User: The target is a beta/gamma crystallin 'Greek key' domain-containing protein from Bacillales, and the binder is a nanobody.

Target sequence: MIYNHLGYDLDVRASVNTFYEHINGDGHKYTLLSGESQEYVGDWWNDRISSVRVGPKTLVILFEHRGFKGRIKYLENLGDTPQLFNIHQGWSNDKISSIVTYRLC

Starting nanobody: QVQLQESGGGLVQPGGSLRLSCAASGFTISDYIMGWVRQAPGEGREWVSTISRRSGNTYYADSVKGRFTIARDNVKNTLYLLMDSLKSDDTAVYYCARADKYDRFVDYWGQGTQVTVSS

In silico complex, binder last:
């Protein structure tokens, strides 16, 4: 079996980031692969993301406004297993509207 | 006591180059995620580039990838942005940014340095 998904070379390096409605990885969720980005998270998810499980070897950058603008929060996972971050604190009235993710070597 | 001081901005022609510097004091820059953001007139602050702690992995917004280089000199405790092939769209005030060590918010911004690319 060469591919389980068309276009993928090696899934062993794939890293999945999960965005949750509630803290501690609870509620509705969706995923981005490391290297994917969202200029806008969409109307439903805007102001709803409260925790993020960052995949191995991944930097997730969260932005207050669309188009990678506004206040910035970095979620960096240098490890080999997913790491959960609660993000509802610090920006009590701040909202995540755009996201960038990068695979770290 | 924490301070970030940007310098190196100026007026440059399209296609030109600049090197921005950010002198940091009150903390060791290699312990923090550091980056550059910019703000054009009438716009929100836009992310430009990030350099990770320790390893120095670098990341760029698509609009500057291939033209800008972020670099860190840990001896001088200084962050750089090397800007090549400048375009009029790069006109902005550029800010050096530090993410807090514990909660990872960008909590510190310098005063900014103006870059103007004018034909």
């Amino acid at each position: 079996m060469i591919y389980n998904h068309l276009g993928y070379d090696l899934d062993v390096r794939a890293s999945v980031n999960t965005f949750y409605e509630h803290i501690n990885g609870d509620g509705h969720k969706y995923t981005l692969l490391s290297g994917e980005s969202q200029e806008y998270v969409g109307d439903w998810w805007n102001d709803r993301i409260s925790s993020v499980r960052v995949g191995p070897k991944t930097l997730v950058i969260l932005f207050e406004h669309r188009g990678f603008k506004g206040r910035i929060k970095y979620l960096e996972n240098l490890g080999d297993t997913p790491q959960l971050f609660n993000i509802h604190q610090g920006w009590s009235n701040d909202k995540i509207s755009s996201i960038v993710t990068y695979r770290l070597c | 006591q924490v301070q970030l001081q940007e310098s190196g901005g100026g007026l440059v022609q399209p296609g030109g180059s600049l090197r921005l510097s950010c002198a940091a004091s009150g903390f060791t820059i290699s312990d923090y995620i550091m980056g550059w953001v910019r703000q054009a007139p009438g716009e929100g602050r836009e992310w430009v580039s990030t350099i990770s702690r320790r390893s120095g992995n670098t990341y760029y917004a698509d609009s500057v990838k291939g033209r800008f280089t972020i670099a860190r000199d840990n001896v001088k405790n200084t962050l750089y942005l090397l800007m090549d092939s400048l375009k009029s769209d790069d006109t902005a005030v550029y800010y050096c940014a530090r993410a807090d060590k514990y909660d990872r918010f960008v909590d510190y911004w310098g005063q900014g340095t103006q870059v103007t690319v004018s034909s």

How does this design sit on the target?

Reply: The structures and outcomes here all come from a structure prediction model and its scoring of the interface, with nothing measured in the lab. Numbering runs sequentially along each chain, without an antibody scheme.

The nanobody's CDR3 lies along a target strand, with Arg104 and Val106 pairing backbone to backbone with the target's Tyr74 and Ile72. The binder's Ile33, Thr50 and Ala99 gather around that tyrosine. Framework Trp47 covers a hydrophobic patch that includes target Ile61, Phe63 and Ile72, while CDR2 reaches target Glu76, Tyr102 and Leu104.

User: The first trial is I33L. What does it do?

Reply: Ile33, in CDR1, rests against the target's Tyr74 and Glu76. With leucine, predicted binding is reduced, so the starting design stays. The variant cannot be placed reliably, but since the two residues are isomers, the position of the branch probably matters.

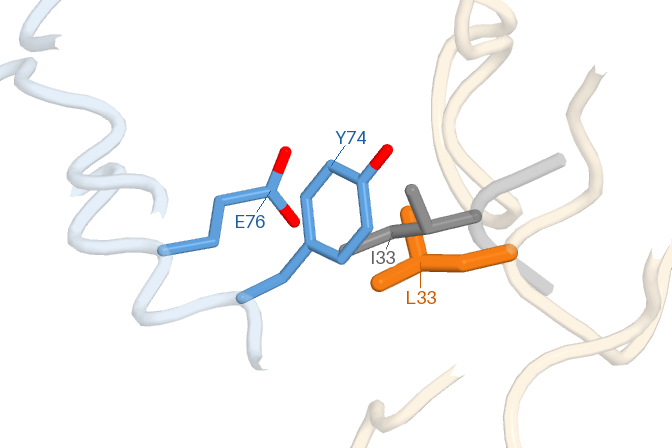
I33L beside target Tyr74 and Glu76, with the old side chain in gray, the new one in orange and target residues in blue. In every panel, a dashed line is a polar contact in that particular model; the discussion ignores those that don't recur across predictions.

User: What about F105E, in CDR3?

Reply: Phe105 lies against target Lys73 and Trp91. The substitution brings a predicted gain and is carried forward. Glutamate keeps both contacts, touches target Gly90, forms a salt bridge with Lys73, and hydrogen bonds to Ser92 and the Trp91 backbone. The benefit could come from these polar contacts or simply from removing an awkward ring.

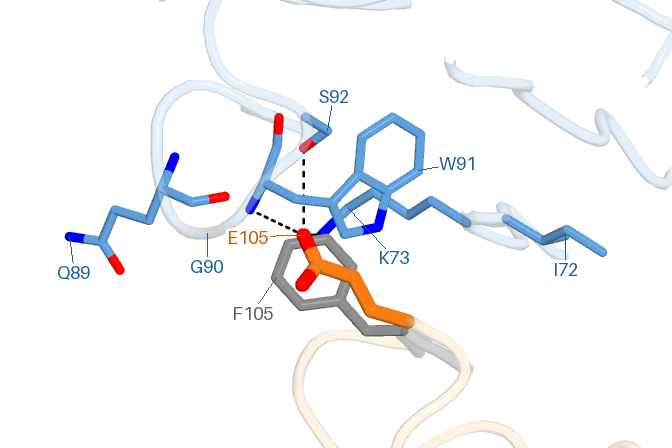
F105E with target Lys73, Gly90, Trp91 and Ser92.

User: And R104I, next door?

Reply: Arg104 pairs with the backbone of target Tyr74 and also leans on that residue. Isoleucine is far inferior by the score and is dropped. No dependable pose emerges, though a side chain that branches so near the backbone may crowd the strand pairing.

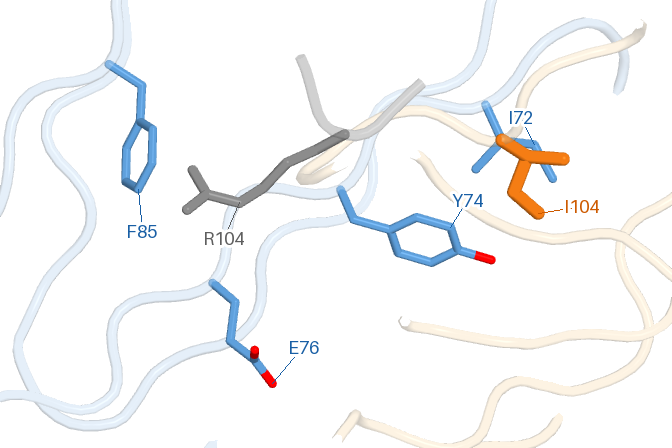
R104I laid onto the earlier design's pose, near target Ile72, Tyr74, Glu76 and Phe85.

User: How does D103F fare?

Reply: Asp103, in CDR3, hydrogen bonds through its backbone to target Lys73. Predicted binding is essentially unchanged, and aspartate stays. Phenylalanine makes the same bond, which suggests that the main chain does the work here.

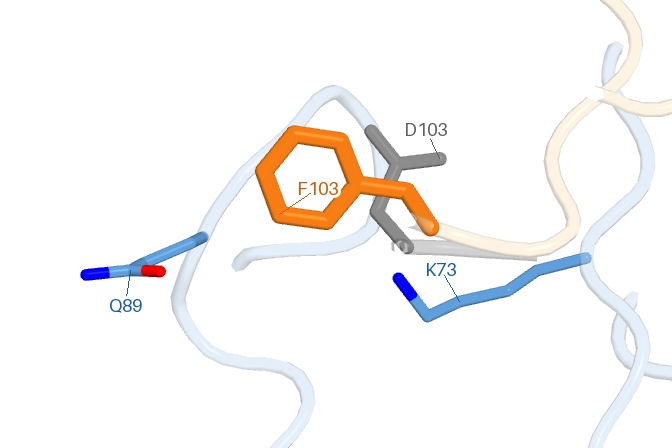
D103F near target Lys73 and Gln89.

User: What happens with E105R?

Reply: The binder's Glu105 has its salt bridge to target Lys73 and its contacts along the loop from Gly90 to Ser92. Arginine causes a large predicted loss, so glutamate is retained. The variant's placement is uncertain, but a long, positive side chain would plausibly be repelled by Lys73.

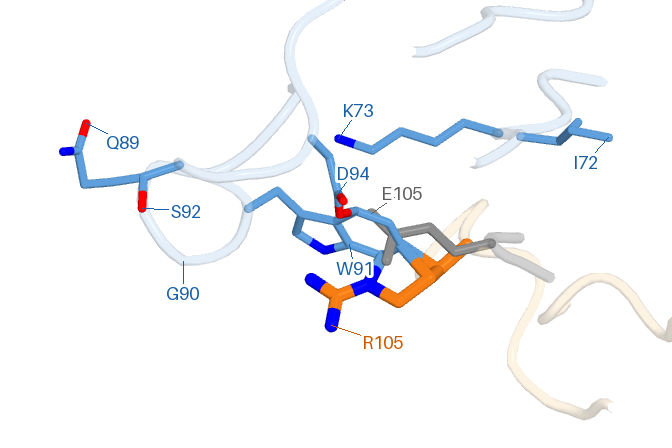
E105R among target Lys73, Trp91, Ser92 and Asp94.

User: What does A99Q do?

Reply: Ala99, in CDR3, sits against target Tyr74. Glutamine is predicted to be deleterious and is not kept. It still touches Tyr74 and adds a hydrogen bond to its backbone, while binder Trp47 gains contact with target Val100, and binder Val106 with Tyr74. These additions do not explain the loss; perhaps the larger polar group is costly to bury.

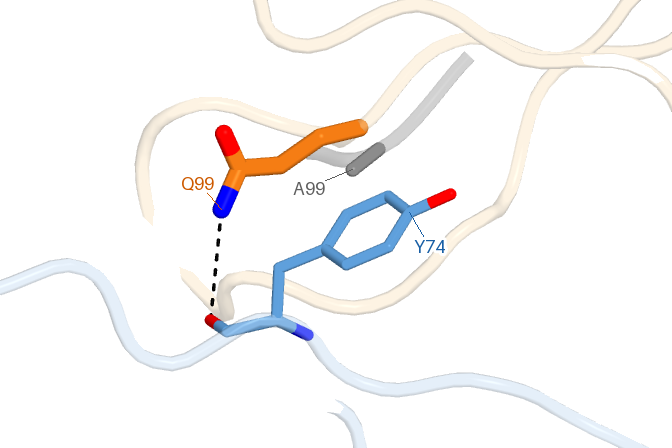
A99Q beside target Tyr74.

User: Over in CDR2, what about Y59N?

Reply: Tyr59 spans the target's Leu59, Tyr102 and Leu104. The variant is inferior by the score to the best design so far, and tyrosine stays. Asparagine reaches only Tyr102, although binder Asn57 now settles against target Leu104, and binder Trp47 against Val100. A polar amide is probably a poor match for this hydrophobic surface.

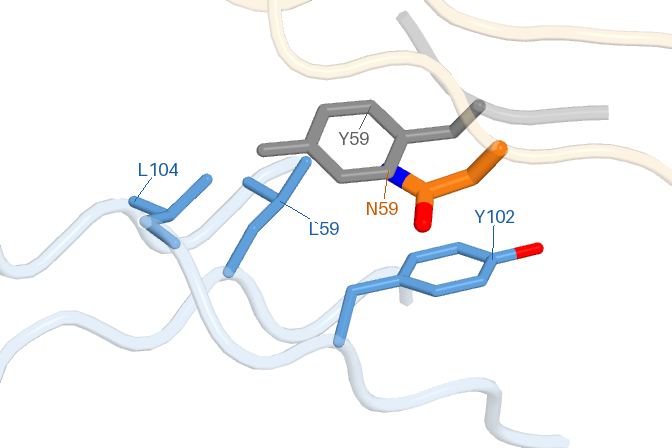
Y59N with target Leu59, Tyr102 and Leu104.

User: And N57S, in the same loop?

Reply: Asn57 only grazes target Leu104 in the best design so far. Serine is predicted to be neutral and is not adopted. It brushes target Cys105 instead, so one marginal contact seems to replace another.

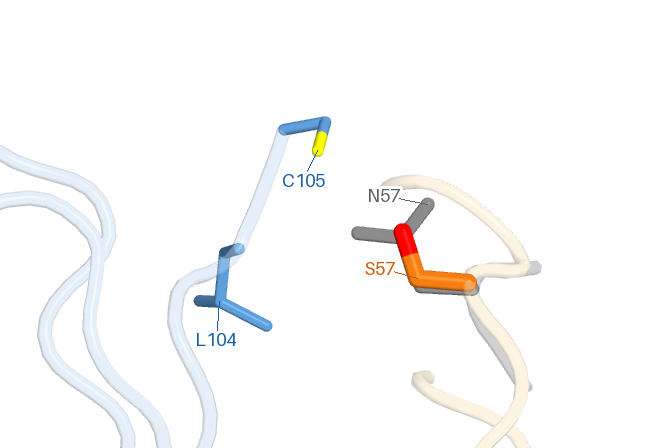
N57S near target Leu104 and Cys105.

User: What is the effect of S52P?

Reply: Ser52, also in CDR2, makes glancing contact with target Glu76. Proline leaves predicted binding about the same, so serine remains. The contact is just as faint afterward, and the loop apparently tolerates proline's stiffer backbone.

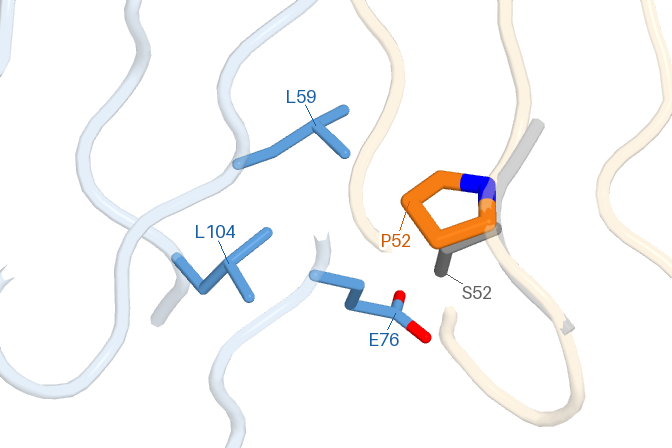
S52P with target Leu59, Glu76 and Leu104.

User: How does R104G compare?

Reply: The binder's Arg104 lies against target Tyr74 and shares a backbone hydrogen bond with it. With glycine, predicted binding is improved, and this becomes the best design so far. The backbone bond survives while the side-chain packing disappears. Arginine may have carried a cost, perhaps from its charge or flexibility, that its packing did not repay.

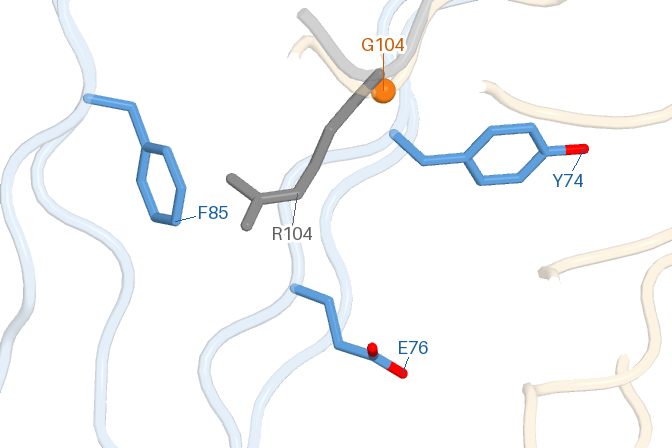
R104G near target Tyr74, Glu76 and Phe85.

User: What about R53N?

Reply: Arg53, in CDR2, forms a salt bridge with target Glu76. The two designs are about level by the score, and arginine stays. Asparagine hardly reaches Glu76, so the bridge seems to contribute little, as is common for ion pairs exposed to water.

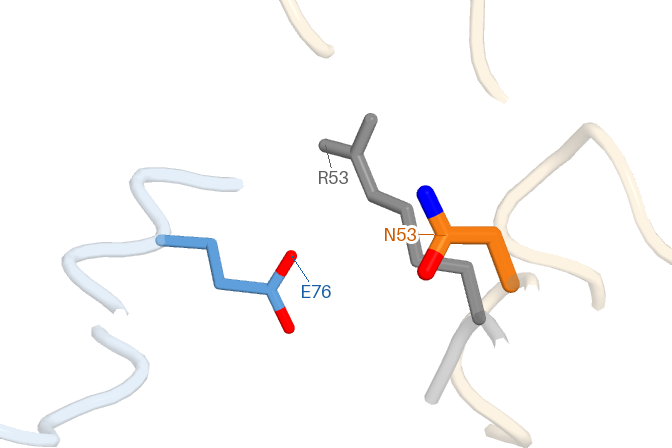
R53N beside target Glu76.

User: And the T50Q trial?

Reply: Thr50, in CDR2, both presses against target Tyr74 and hydrogen bonds to it. Predicted binding is sharply reduced with glutamine, which is discarded. There is no trustworthy pose to inspect, but the longer side chain probably cannot fit where threonine offers a hydroxyl at short range.

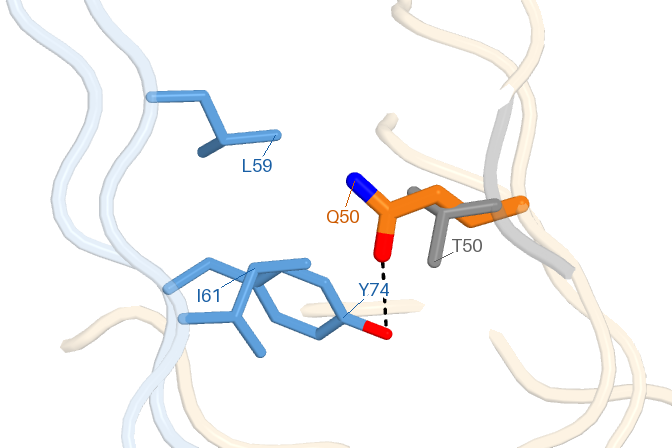
T50Q with target Leu59, Ile61 and Tyr74.

User: What does G104F do?

Reply: The binder's Gly104 holds target Tyr74 through a backbone hydrogen bond alone. The substitution is predicted to be neutral, so glycine is kept. Phenylalanine preserves the bond and adds packing against Tyr74 for no clear benefit. Since a large ring is tolerated, isoleucine's trouble here was more likely shape than size.

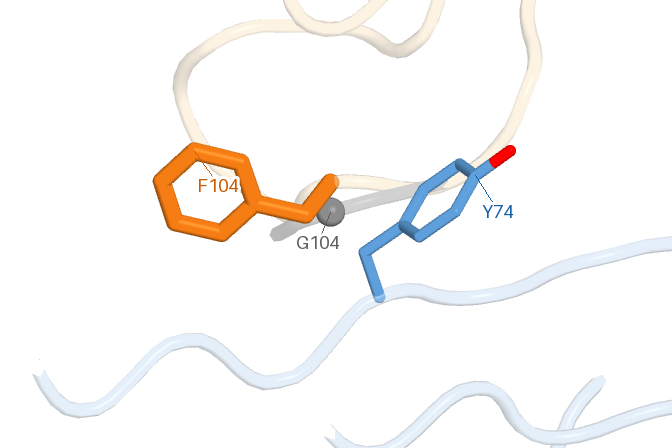
G104F beside target Tyr74.

User: How does Y59V turn out?

Reply: The binder's Tyr59 covers target Leu59, Tyr102 and Leu104. Valine gives a large predicted gain and is carried forward. It touches only Tyr102, but binder Asn57 now lies against target Tyr102 and Leu104 and hydrogen bonds to the Cys105 backbone. Meanwhile, binder Glu43 loses its salt bridge to target Lys69, and binder Trp47 and Tyr60 lose their packing and backbone hydrogen bond, respectively, with Tyr102.

A compact hydrophobic residue may let CDR2 settle more favorably. Shrinking the side chain is apparently not enough, given the predicted loss with asparagine.

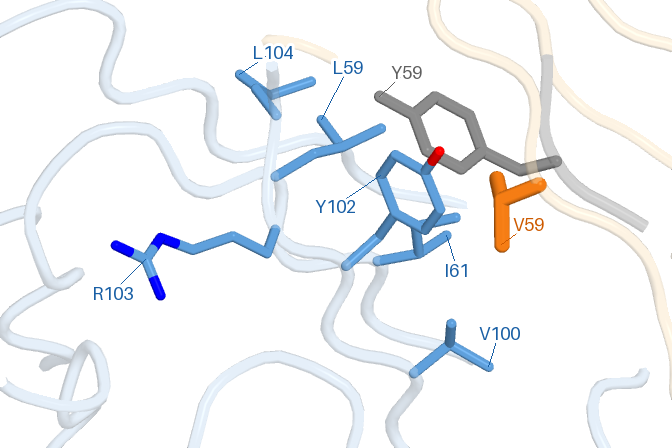
Y59V among target Leu59, Ile61, Val100, Tyr102 and Leu104.

User: What about E105L?

Reply: In the best design so far, Glu105 contacts target Lys73 and Trp91, with a salt bridge to the first and a hydrogen bond to the backbone of the second. Predicted binding is effectively unchanged, and glutamate stays. Leucine keeps only the packing against Lys73. The polar contacts therefore look replaceable, and the earlier predicted gain may owe something to removing the phenylalanine ring.

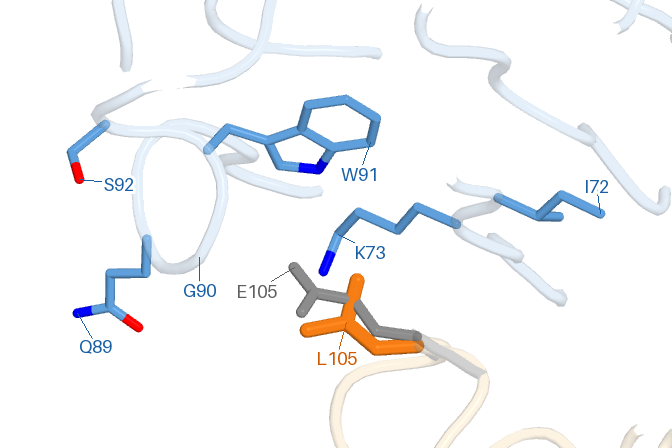
E105L with target Lys73, Gly90, Trp91 and Ser92.

User: And I33E?

Reply: The binder's Ile33 still rests on target Tyr74 and Glu76. Glutamate is predicted to be strongly deleterious and is rejected. It maintains contact with Tyr74 but brings a negative charge close to Glu76, so repulsion is the likely cause.

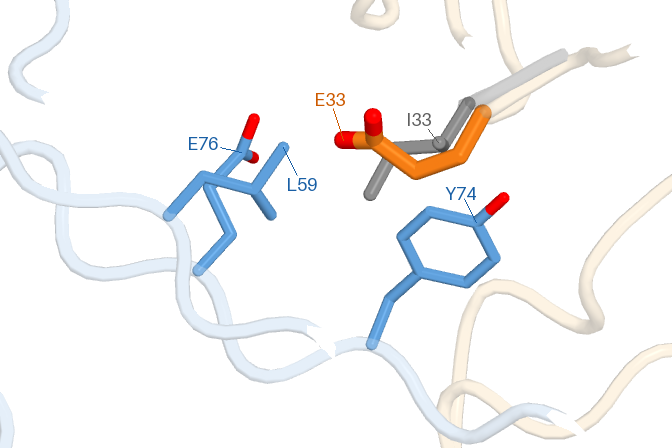
I33E near target Leu59, Tyr74 and Glu76.

User: Which design is best overall?

Reply: The one carrying Y59V, R104G and F105E. It is far superior to the start by the score, and its interface is predicted with confidence.

Final nanobody: QVQLQESGGGLVQPGGSLRLSCAASGFTISDYIMGWVRQAPGEGREWVSTISRRSGNTVYADSVKGRFTIARDNVKNTLYLLMDSLKSDDTAVYYCARADKYDGEVDYWGQGTQVTVSS

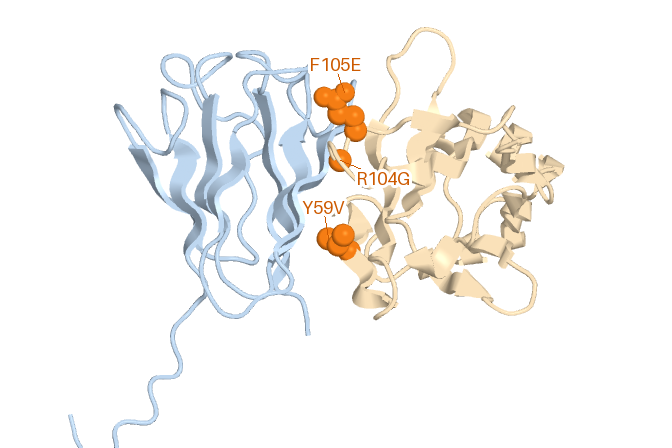
The whole final complex, with the target in pale blue, the binder in pale orange and the side chains that differ from the start as orange spheres.

User: What does this target want from a binder?

Reply: The predictions favor backbone pairing combined with a close fit around target Tyr74. Binder positions 104 and 106 pair with the target's Tyr74 and Ile72, while framework Arg45 and Trp47 pair with its Gly70 and Phe68. Trp47 also covers the hydrophobic patch, though no trial varies it.

Around Tyr74, the favored binder residues are isoleucine at 33, threonine with its short hydrogen-bonding reach at 50, and a small alanine at 99. Binder position 59 does best with compact, hydrophobic valine against target Tyr102. Position 104 accepts glycine or phenylalanine, and 105 accepts glutamate or leucine beside target Lys73. Binder positions 52, 53, 57 and 103 are indifferent to the substitutions tried.

The predictions disfavor leucine at 33, a longer polar side chain at 50 or 99, asparagine at 59 and isoleucine at 104. They also argue against placing like charges together, whether a negative residue beside target Glu76 or a positive one beside target Lys73.